# Mutating a nanobody against a Prevotella dehydratase

The target was 3-hydroxyacyl-[acyl-carrier-protein] dehydratase from an unclassified Prevotella.

Target sequence: MKLINDFFEIVSKESGEGTLKCKVRLHPEHFIYQAHFPGNPVTPGVCLVQMAAEILGQEYQQSLMLSLLKNIKFKKIVHPEDEPTFVFTKVVKAEGMLSANVSIEDEESQYVKMSLQYMCDHSNV

Starting nanobody, numbered sequentially: EVQLVESGGGLVQAGGSLRLSCAASGFTSYYVEMYWYRQAPGKEREWVAAILNEDDRYYADSVKGRFTISRDNSKNTVYLQMNSLKPEDTAVYYCNVASLSPGLRIYIYWGQGTQVTVSS

Predicted starting complex, target first:
């Protein structure tokens, strides 16, 4: 299931030397929130991991498959009314792998930190 | 196929304790998150606690300090230890699993629920 433009949308994007910042807006009407997490809704961590993959995949025009998820720290729950920024640093593409450090944050809070490694689907061969 | 079976609900007096269990089977996912939700009569289902793929644990404000979520990977079971129970904790408690496959497919599963009743 693809989340971009369904579960969330990119509001703004800013890139620089080895850094990508992507502010997102979540869709509280999405069935993940309405059917499975009604009442005090929370953004599932699996959704945040997939959002990171889709944002990176779009930026690098690659289909990504999750190879490694490490050092994940959830510091604060992301609610559908939050508009966090995904900050990707130390982005490395080598030998068919794409890795990055990701911080999900806004001006007042840090929500999640993680280190991700993806296999670039079909581009390794 | 994925199955979630909750147990451990019952009737308890205010100030008492209960331990809920959710046995999960049939998962072949790379990354799995486990949650507890509850639904009181006449209210919407609300999130209570989460345990993510490490020792990261989160709680709704209404249960912080009283409830503890934990996980036994050898039995593929998640627990909710509920202490200092209040009548306001009366609800059906639901186990929820969110999983992510290497192909970035998200799966969400619910258990059938277990009733917790806290009498004053």
């Amino acid at each position: 299931m693809k989340l971009i433009n369904d579960f969330f949308e990119i509001v703004s994007k800013e890139s620089g030397e080895g850094t990508l910042k992507c502010k997102v807006r979540l869709h509280p009407e999405h069935f993940i929130y309405q059917a499975h997490f009604p009442g005090n809704p929370v953004t599932p961590g699996v959704c945040l991991v997939q959002m990171a993959a889709e944002i990176l995949g779009q930026e690098y025009q690659q289909s990504l498959m999750l190879s490694l998820l490490k050092n994940i720290k959830f510091k604060k729950i992301v609610h559908p009314e939050d508009e966090p920024t995904f900050v990707f640093t130390k982005v490395v593409k080598a030998e068919g792998m794409l890795s990055a450090n990701v911080s999900i944050e806004d001006e007042e809070s840090q929500y999640v930190k993680m280190s991700l490694q993806y296999m670039c689907d079909h581009s390794n061969v | 196929e994925v199955q979630l079976v909750e147990s451990g609900g019952g009737l308890v007096q205010a100030g008492g304790s209960l331990r809920l269990s959710c046995a999960a089977s049939g998962f072949t996912s790379y990354y799995v998150e486990m949650y507890w939700y509850r639904q009181a009569p006449g209210k919407e289902r609300e999130w209570v606690a989460a345990i993510l793929n490490e020792d990261d644990r989160y709680y709704a404000d209404s249960v912080k300090g009283r409830f503890t979520i934990s996980r036994d990977n050898s039995k593929n079971t998640v627990y909710l230890q509920m202490n200092s129970l209040k009548p306001e904790d009366t609800a059906v408690y639901y186990c929820n699993v969110a999983s992510l496959s290497p192909g970035l497919r998200i799966y969400i599963y619910w258990g059938q629920g277990t009733q917790v009743t806290v009498s004053s």

All structures and binding outcomes here came from computation rather than experiment.

## E33Y

Against the starting design, the first parent sequence, E33Y was computed to be strongly negative for binding. In CDR1, E33 had packed against the target's helical G45 and V46 and hydrogen-bonded to their backbone. Tyrosine probably suited this spot poorly, but no reliable pose emerged to show why.

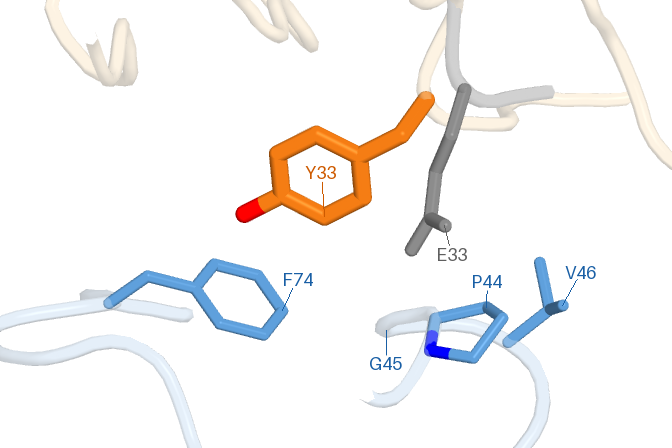
E33Y laid onto the parent's pose near target P44, G45, V46 and F74, with the old side chain gray, the new one orange and target residues blue. Here and below, any dashes link polar atoms that lie close in one sampled model; only those that persist from model to model count as bonds in the text.

## D56I

Introducing D56I lowered the predicted affinity. In CDR2, D56 had formed a salt bridge with the target's K73. Isoleucine has no charge to pair with lysine, a plausible explanation, although this candidate's placement was also uncertain.

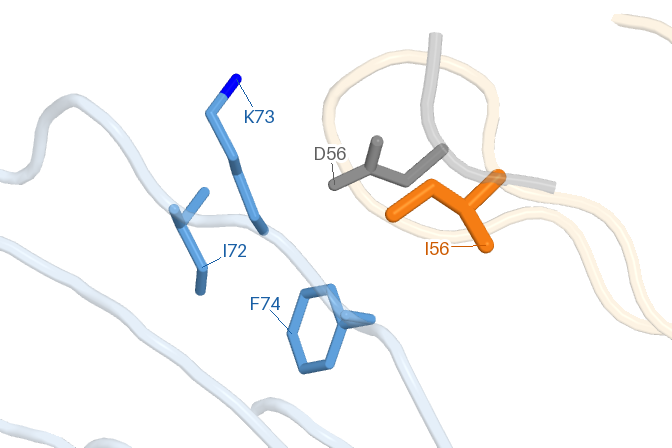
D56I beside target I72, K73 and F74.

## S99A

What S99A produced was tighter predicted binding. Both serine and alanine at this CDR3 position only grazed the target's V46, so local contacts did not explain the gain. Elsewhere, binder Y31 picked up packing against target F74, while binder Y35 lost a hydrogen bond to target G45. The mutation entered the parent sequence.

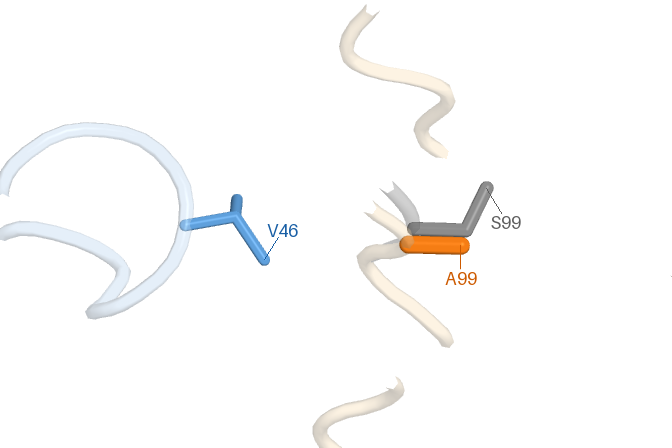
S99A beside target V46.

## P102R

For P102R, the computed call was better. In CDR3, proline had made a backbone-to-backbone hydrogen bond with L66 on a target strand. Arginine kept it and added hydrogen bonds to the backbone of target L66 and S67, while binder L104 regained packing on target A53. A long side chain rich in donors probably suited the strand's exposed carbonyls. P102R was carried forward alongside S99A.

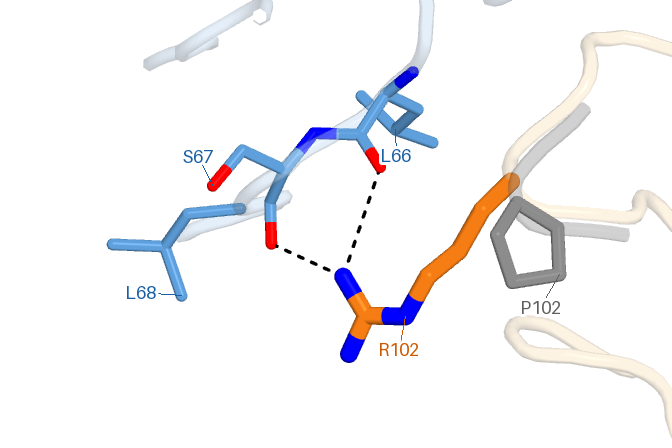
P102R beside target L66, S67 and L68.

## R102Y

One would expect the R102Y candidate to bind more weakly than the parent sequence. Tyrosine preserved the main-chain pairing with target L66 but lacked arginine's additional bonds to L66 and S67. This suggested that those bonds, rather than side-chain size, accounted for arginine's advantage.

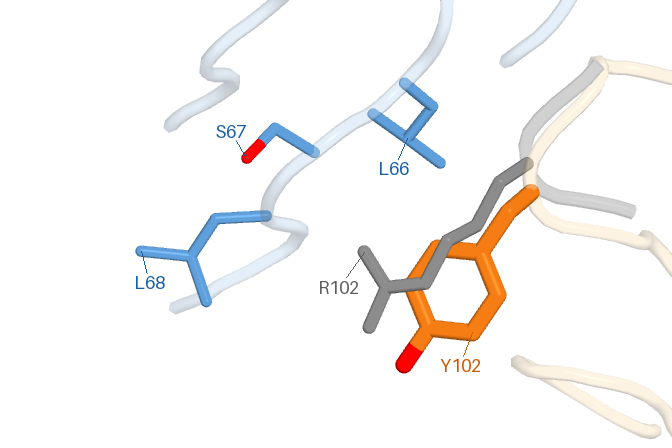
R102Y beside target L66, S67 and L68.

## Y30L

With Y30L in place, modelled binding was weaker than for the parent sequence. In CDR1, Y30 had rested against target L66 and L69 and hydrogen-bonded to the L69 backbone. Leucine retained only the L66 contact, apparently lacking the reach and the hydroxyl needed to engage L69.

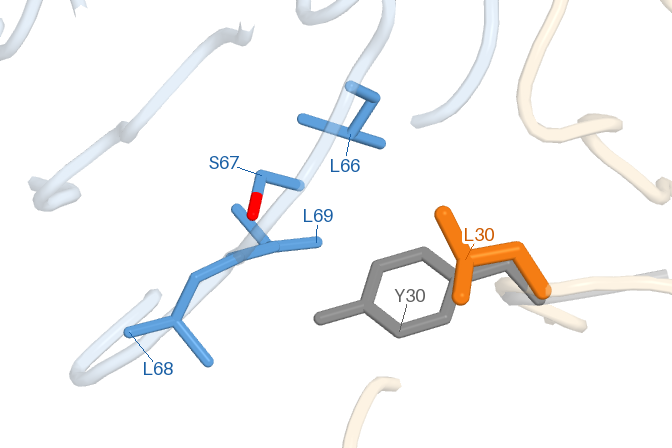
Y30L beside target L66, S67, L68 and L69.

## D56M

D56M was computed to be negative for binding. In the current parent, D56 packed against target K73 and F74, with a salt bridge to the former and a hydrogen bond to the latter's backbone. Methionine kept only the F74 packing, and binder Y30 and Y58 lost contact with target L69 and I77, respectively. A flexible nonpolar chain seemed a poor substitute for the carboxylate.

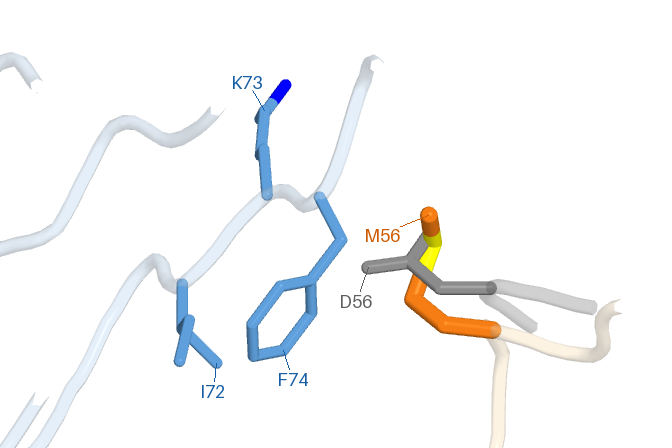
D56M beside target I72, K73 and F74.

## L104W

Introducing L104W reduced the predicted affinity. In CDR3, L104 had touched the target's helical A53 and hydrogen-bonded through its own backbone to target Q50. Tryptophan spread across target V49, Q50, A53, L66 and Y118 and bonded to the L64 backbone. However, the Q50 hydrogen bond disappeared, as did the main-chain pairing of binder R102 with target L66. The extra surface may have come at the cost of the loop's seating.

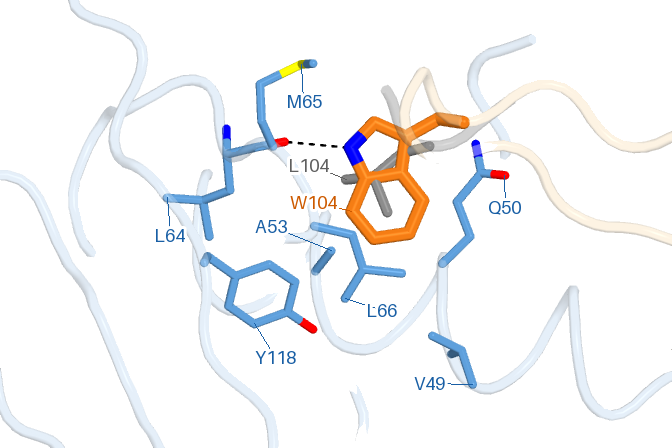
L104W among target V49, Q50, A53, L64, M65, L66 and Y118.

## L100H

L100H produced much weaker predicted binding. In CDR3, L100 had lain against the target's V46 and V49, a hydrophobic patch well matched to leucine. Burying a polar imidazole there would probably be costly, though the candidate could not be positioned reliably enough to tell.

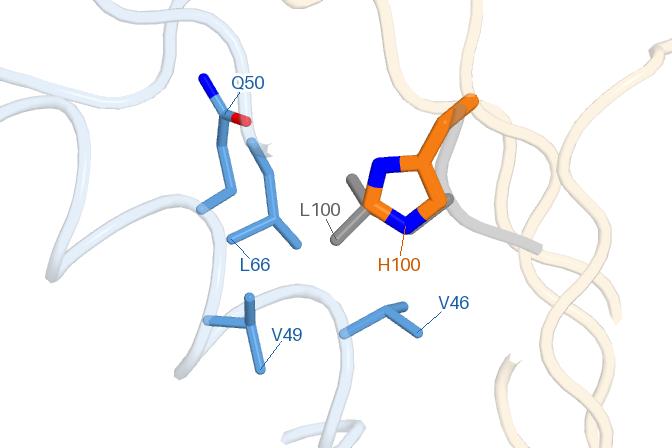
L100H among target V46, V49, Q50 and L66.

## L104V

The computed verdict on L104V was far worse. Valine packed against target Q50 and A53, but the backbone hydrogen bond to Q50 was again missing, and binder Y58 lost its packing on target K75. A shorter, beta-branched residue may have altered the loop's shape, although these contacts hardly explained so large a drop.

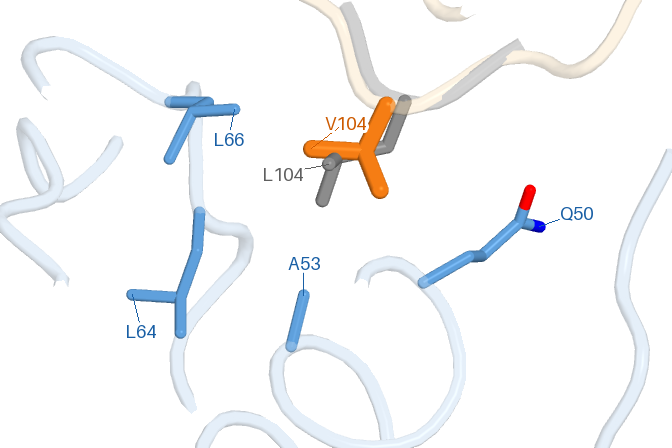
L104V among target Q50, A53, L64 and L66.

## E33M

The E33M candidate would be expected to bind far more weakly than the parent sequence. Methionine still covered target G45 and V46 and also reached F74, but glutamate's backbone hydrogen bonds were gone. Binder Y30 lost its hold on target L66 and L69, while binder W110 gained contact with target F37. As tyrosine had also fared badly here, the carboxylate probably anchored CDR1 by accepting bonds from backbone NH groups.

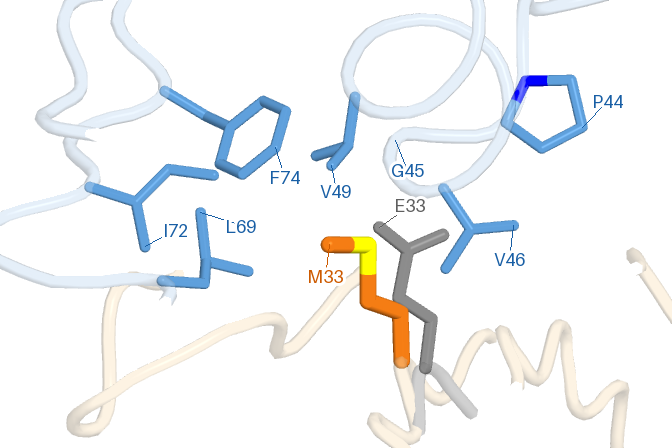
E33M among target P44, G45, V46, V49, L69, I72 and F74.

## Y31F

With Y31F in place, predicted binding fell below that of the parent sequence. At this CDR1 position, both rings packed against target V46, L69 and F74. The hydroxyl appeared to matter, but the unchanged contacts did not reveal how.

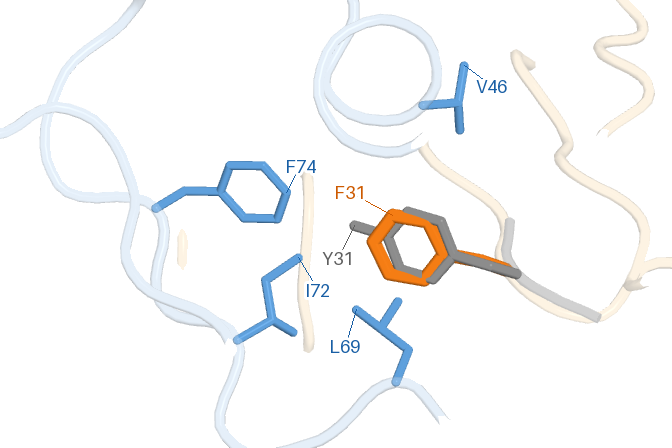
Y31F among target V46, L69, I72 and F74.

## Y30V

Computed against the parent sequence, Y30V was negative for binding. Valine only brushed target L66 and lost both the packing and the hydrogen bond at target L69. Like leucine, it was presumably too short and nonpolar to do tyrosine's two jobs.

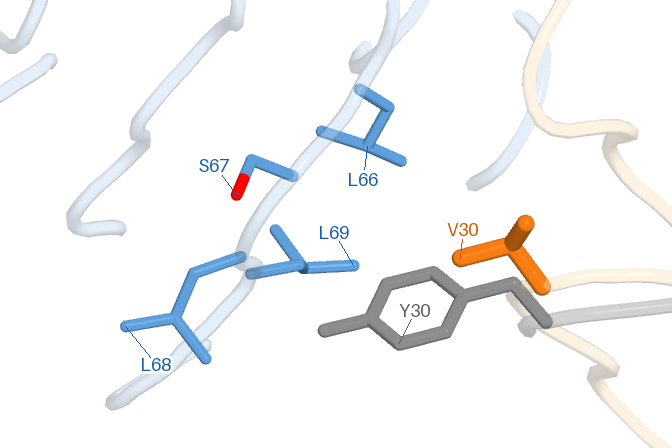
Y30V beside target L66, S67, L68 and L69.

## D56L

Introducing D56L sharply lowered the predicted affinity. Leucine preserved packing against target K73 and F74 but made neither the salt bridge nor the hydrogen bond. Together with isoleucine and methionine, it suggested that this site depended on polar interactions. Why leucine fared worst was unclear.

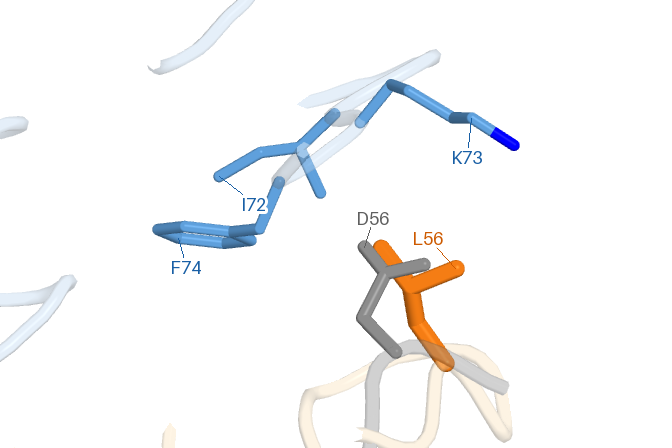
D56L beside target I72, K73 and F74.

## L104Y

What L104Y produced was weaker modelled binding. Tyrosine contacted target Q50, A53, M65, L66 and Y118, yet lacked leucine's backbone hydrogen bond to Q50. Larger and smaller replacements had now all lost that bond, so leucine probably helped hold the main chain in a suitable position.

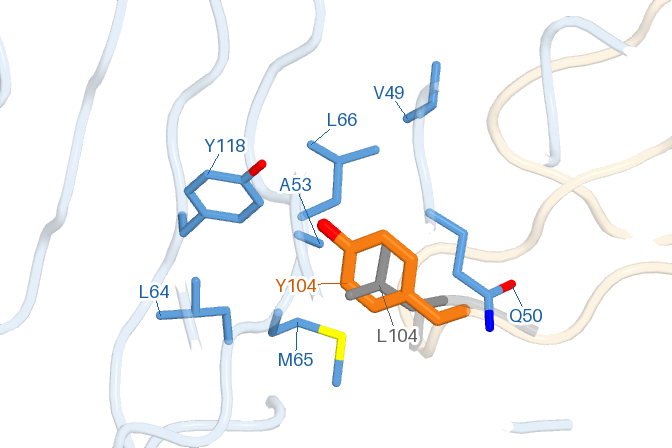
L104Y among target V49, Q50, A53, L64, M65, L66 and Y118.

## Y31T

For Y31T, the predicted outcome was far worse. Threonine scarcely reached target V46 and L69 and missed F74. Binder Y30 also lost its interactions with target L69, and binder A98 its contact with target V46. Since phenylalanine had cost less, the ring seemed to fill this hydrophobic site and support neighbouring contacts.

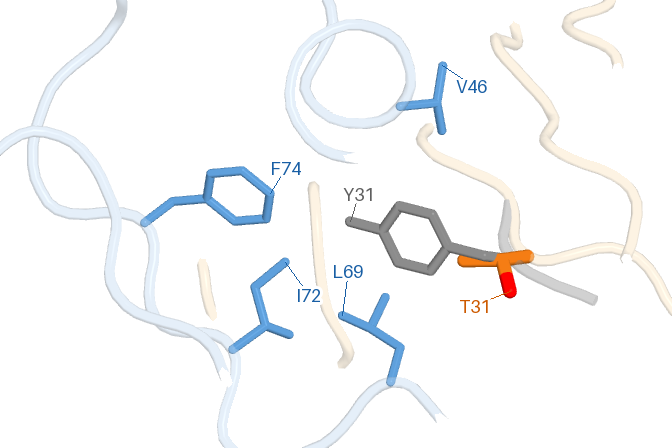
Y31T among target V46, L69, I72 and F74.

## R102V

One would expect R102V to bind less tightly than the parent sequence. Valine made only glancing contact with target M65 and L66, and all of arginine's hydrogen bonds vanished, including the main-chain pairing. This fitted the inference that the strand favored a long hydrogen-bond donor.

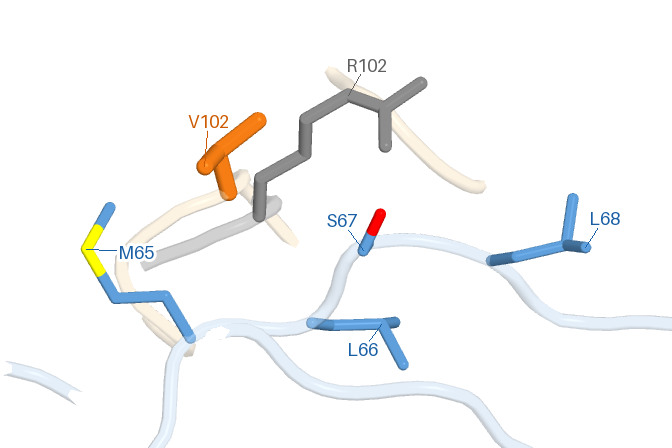
R102V beside target M65, L66, S67 and L68.

## Y58F

With Y58F in place, predicted binding was stronger than for the parent sequence. In CDR2, Y58 had packed against the target loop at F74, K75 and I77 and hydrogen-bonded to the backbone of F74 and K75. Phenylalanine gave up those bonds but extended the packing to target K76, while binder N53 gained contact with target I72 and F74. Removing the hydroxyl may have let CDR2 settle closer. The mutation was kept.

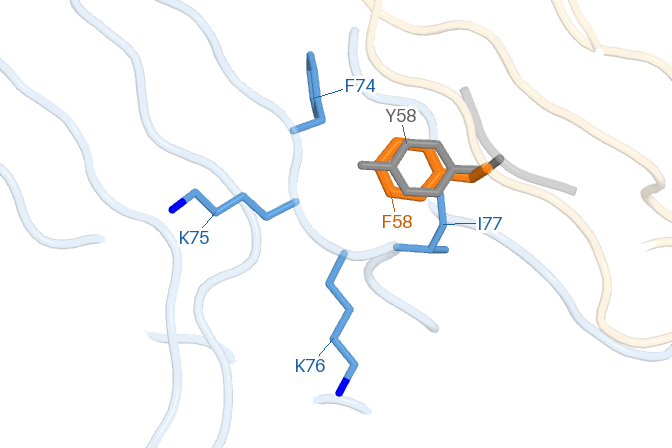
Y58F beside target F74, K75, K76 and I77.

## What the target asked of a binder

The best design combined S99A, P102R and Y58F. It had a confidently modelled interface and was predicted to bind far better than the starting nanobody.

Final sequence: EVQLVESGGGLVQAGGSLRLSCAASGFTSYYVEMYWYRQAPGKEREWVAAILNEDDRFYADSVKGRFTISRDNSKNTVYLQMNSLKPEDTAVYYCNVAALSRGLRIYIYWGQGTQVTVSS

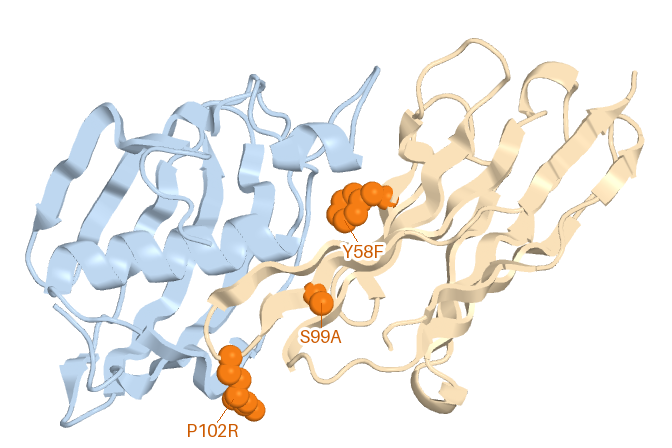
The final complex, with the target pale blue, the binder pale orange and side chains that differ from the start as orange spheres.

The predictions favored polar side chains where the target offered backbone or charge. Binder E33 served target G45 and V46, binder D56 served target K73 and F74, and binder R102 served target L66 and S67. Binder Y30 combined packing with a hydrogen bond at target L69.

On the hydrophobic surfaces, they favored tyrosine at binder position 31 against target V46, L69 and F74, leucine at 100 against target V46 and V49, and phenylalanine at 58 along the target's F74–I77 loop. Leucine was also preferred at binder position 104, beside target Q50 and A53, and alanine over serine at 99.

The predictions argued against replacing the polar anchors with hydrophobic residues, shrinking either tyrosine at 30 and 31, putting histidine at 100, or resizing position 104. Wider packing did not compensate at 33 or 104, and hydroxyls had to be judged site by site: the models preferred keeping one at 31 and removing one at 58.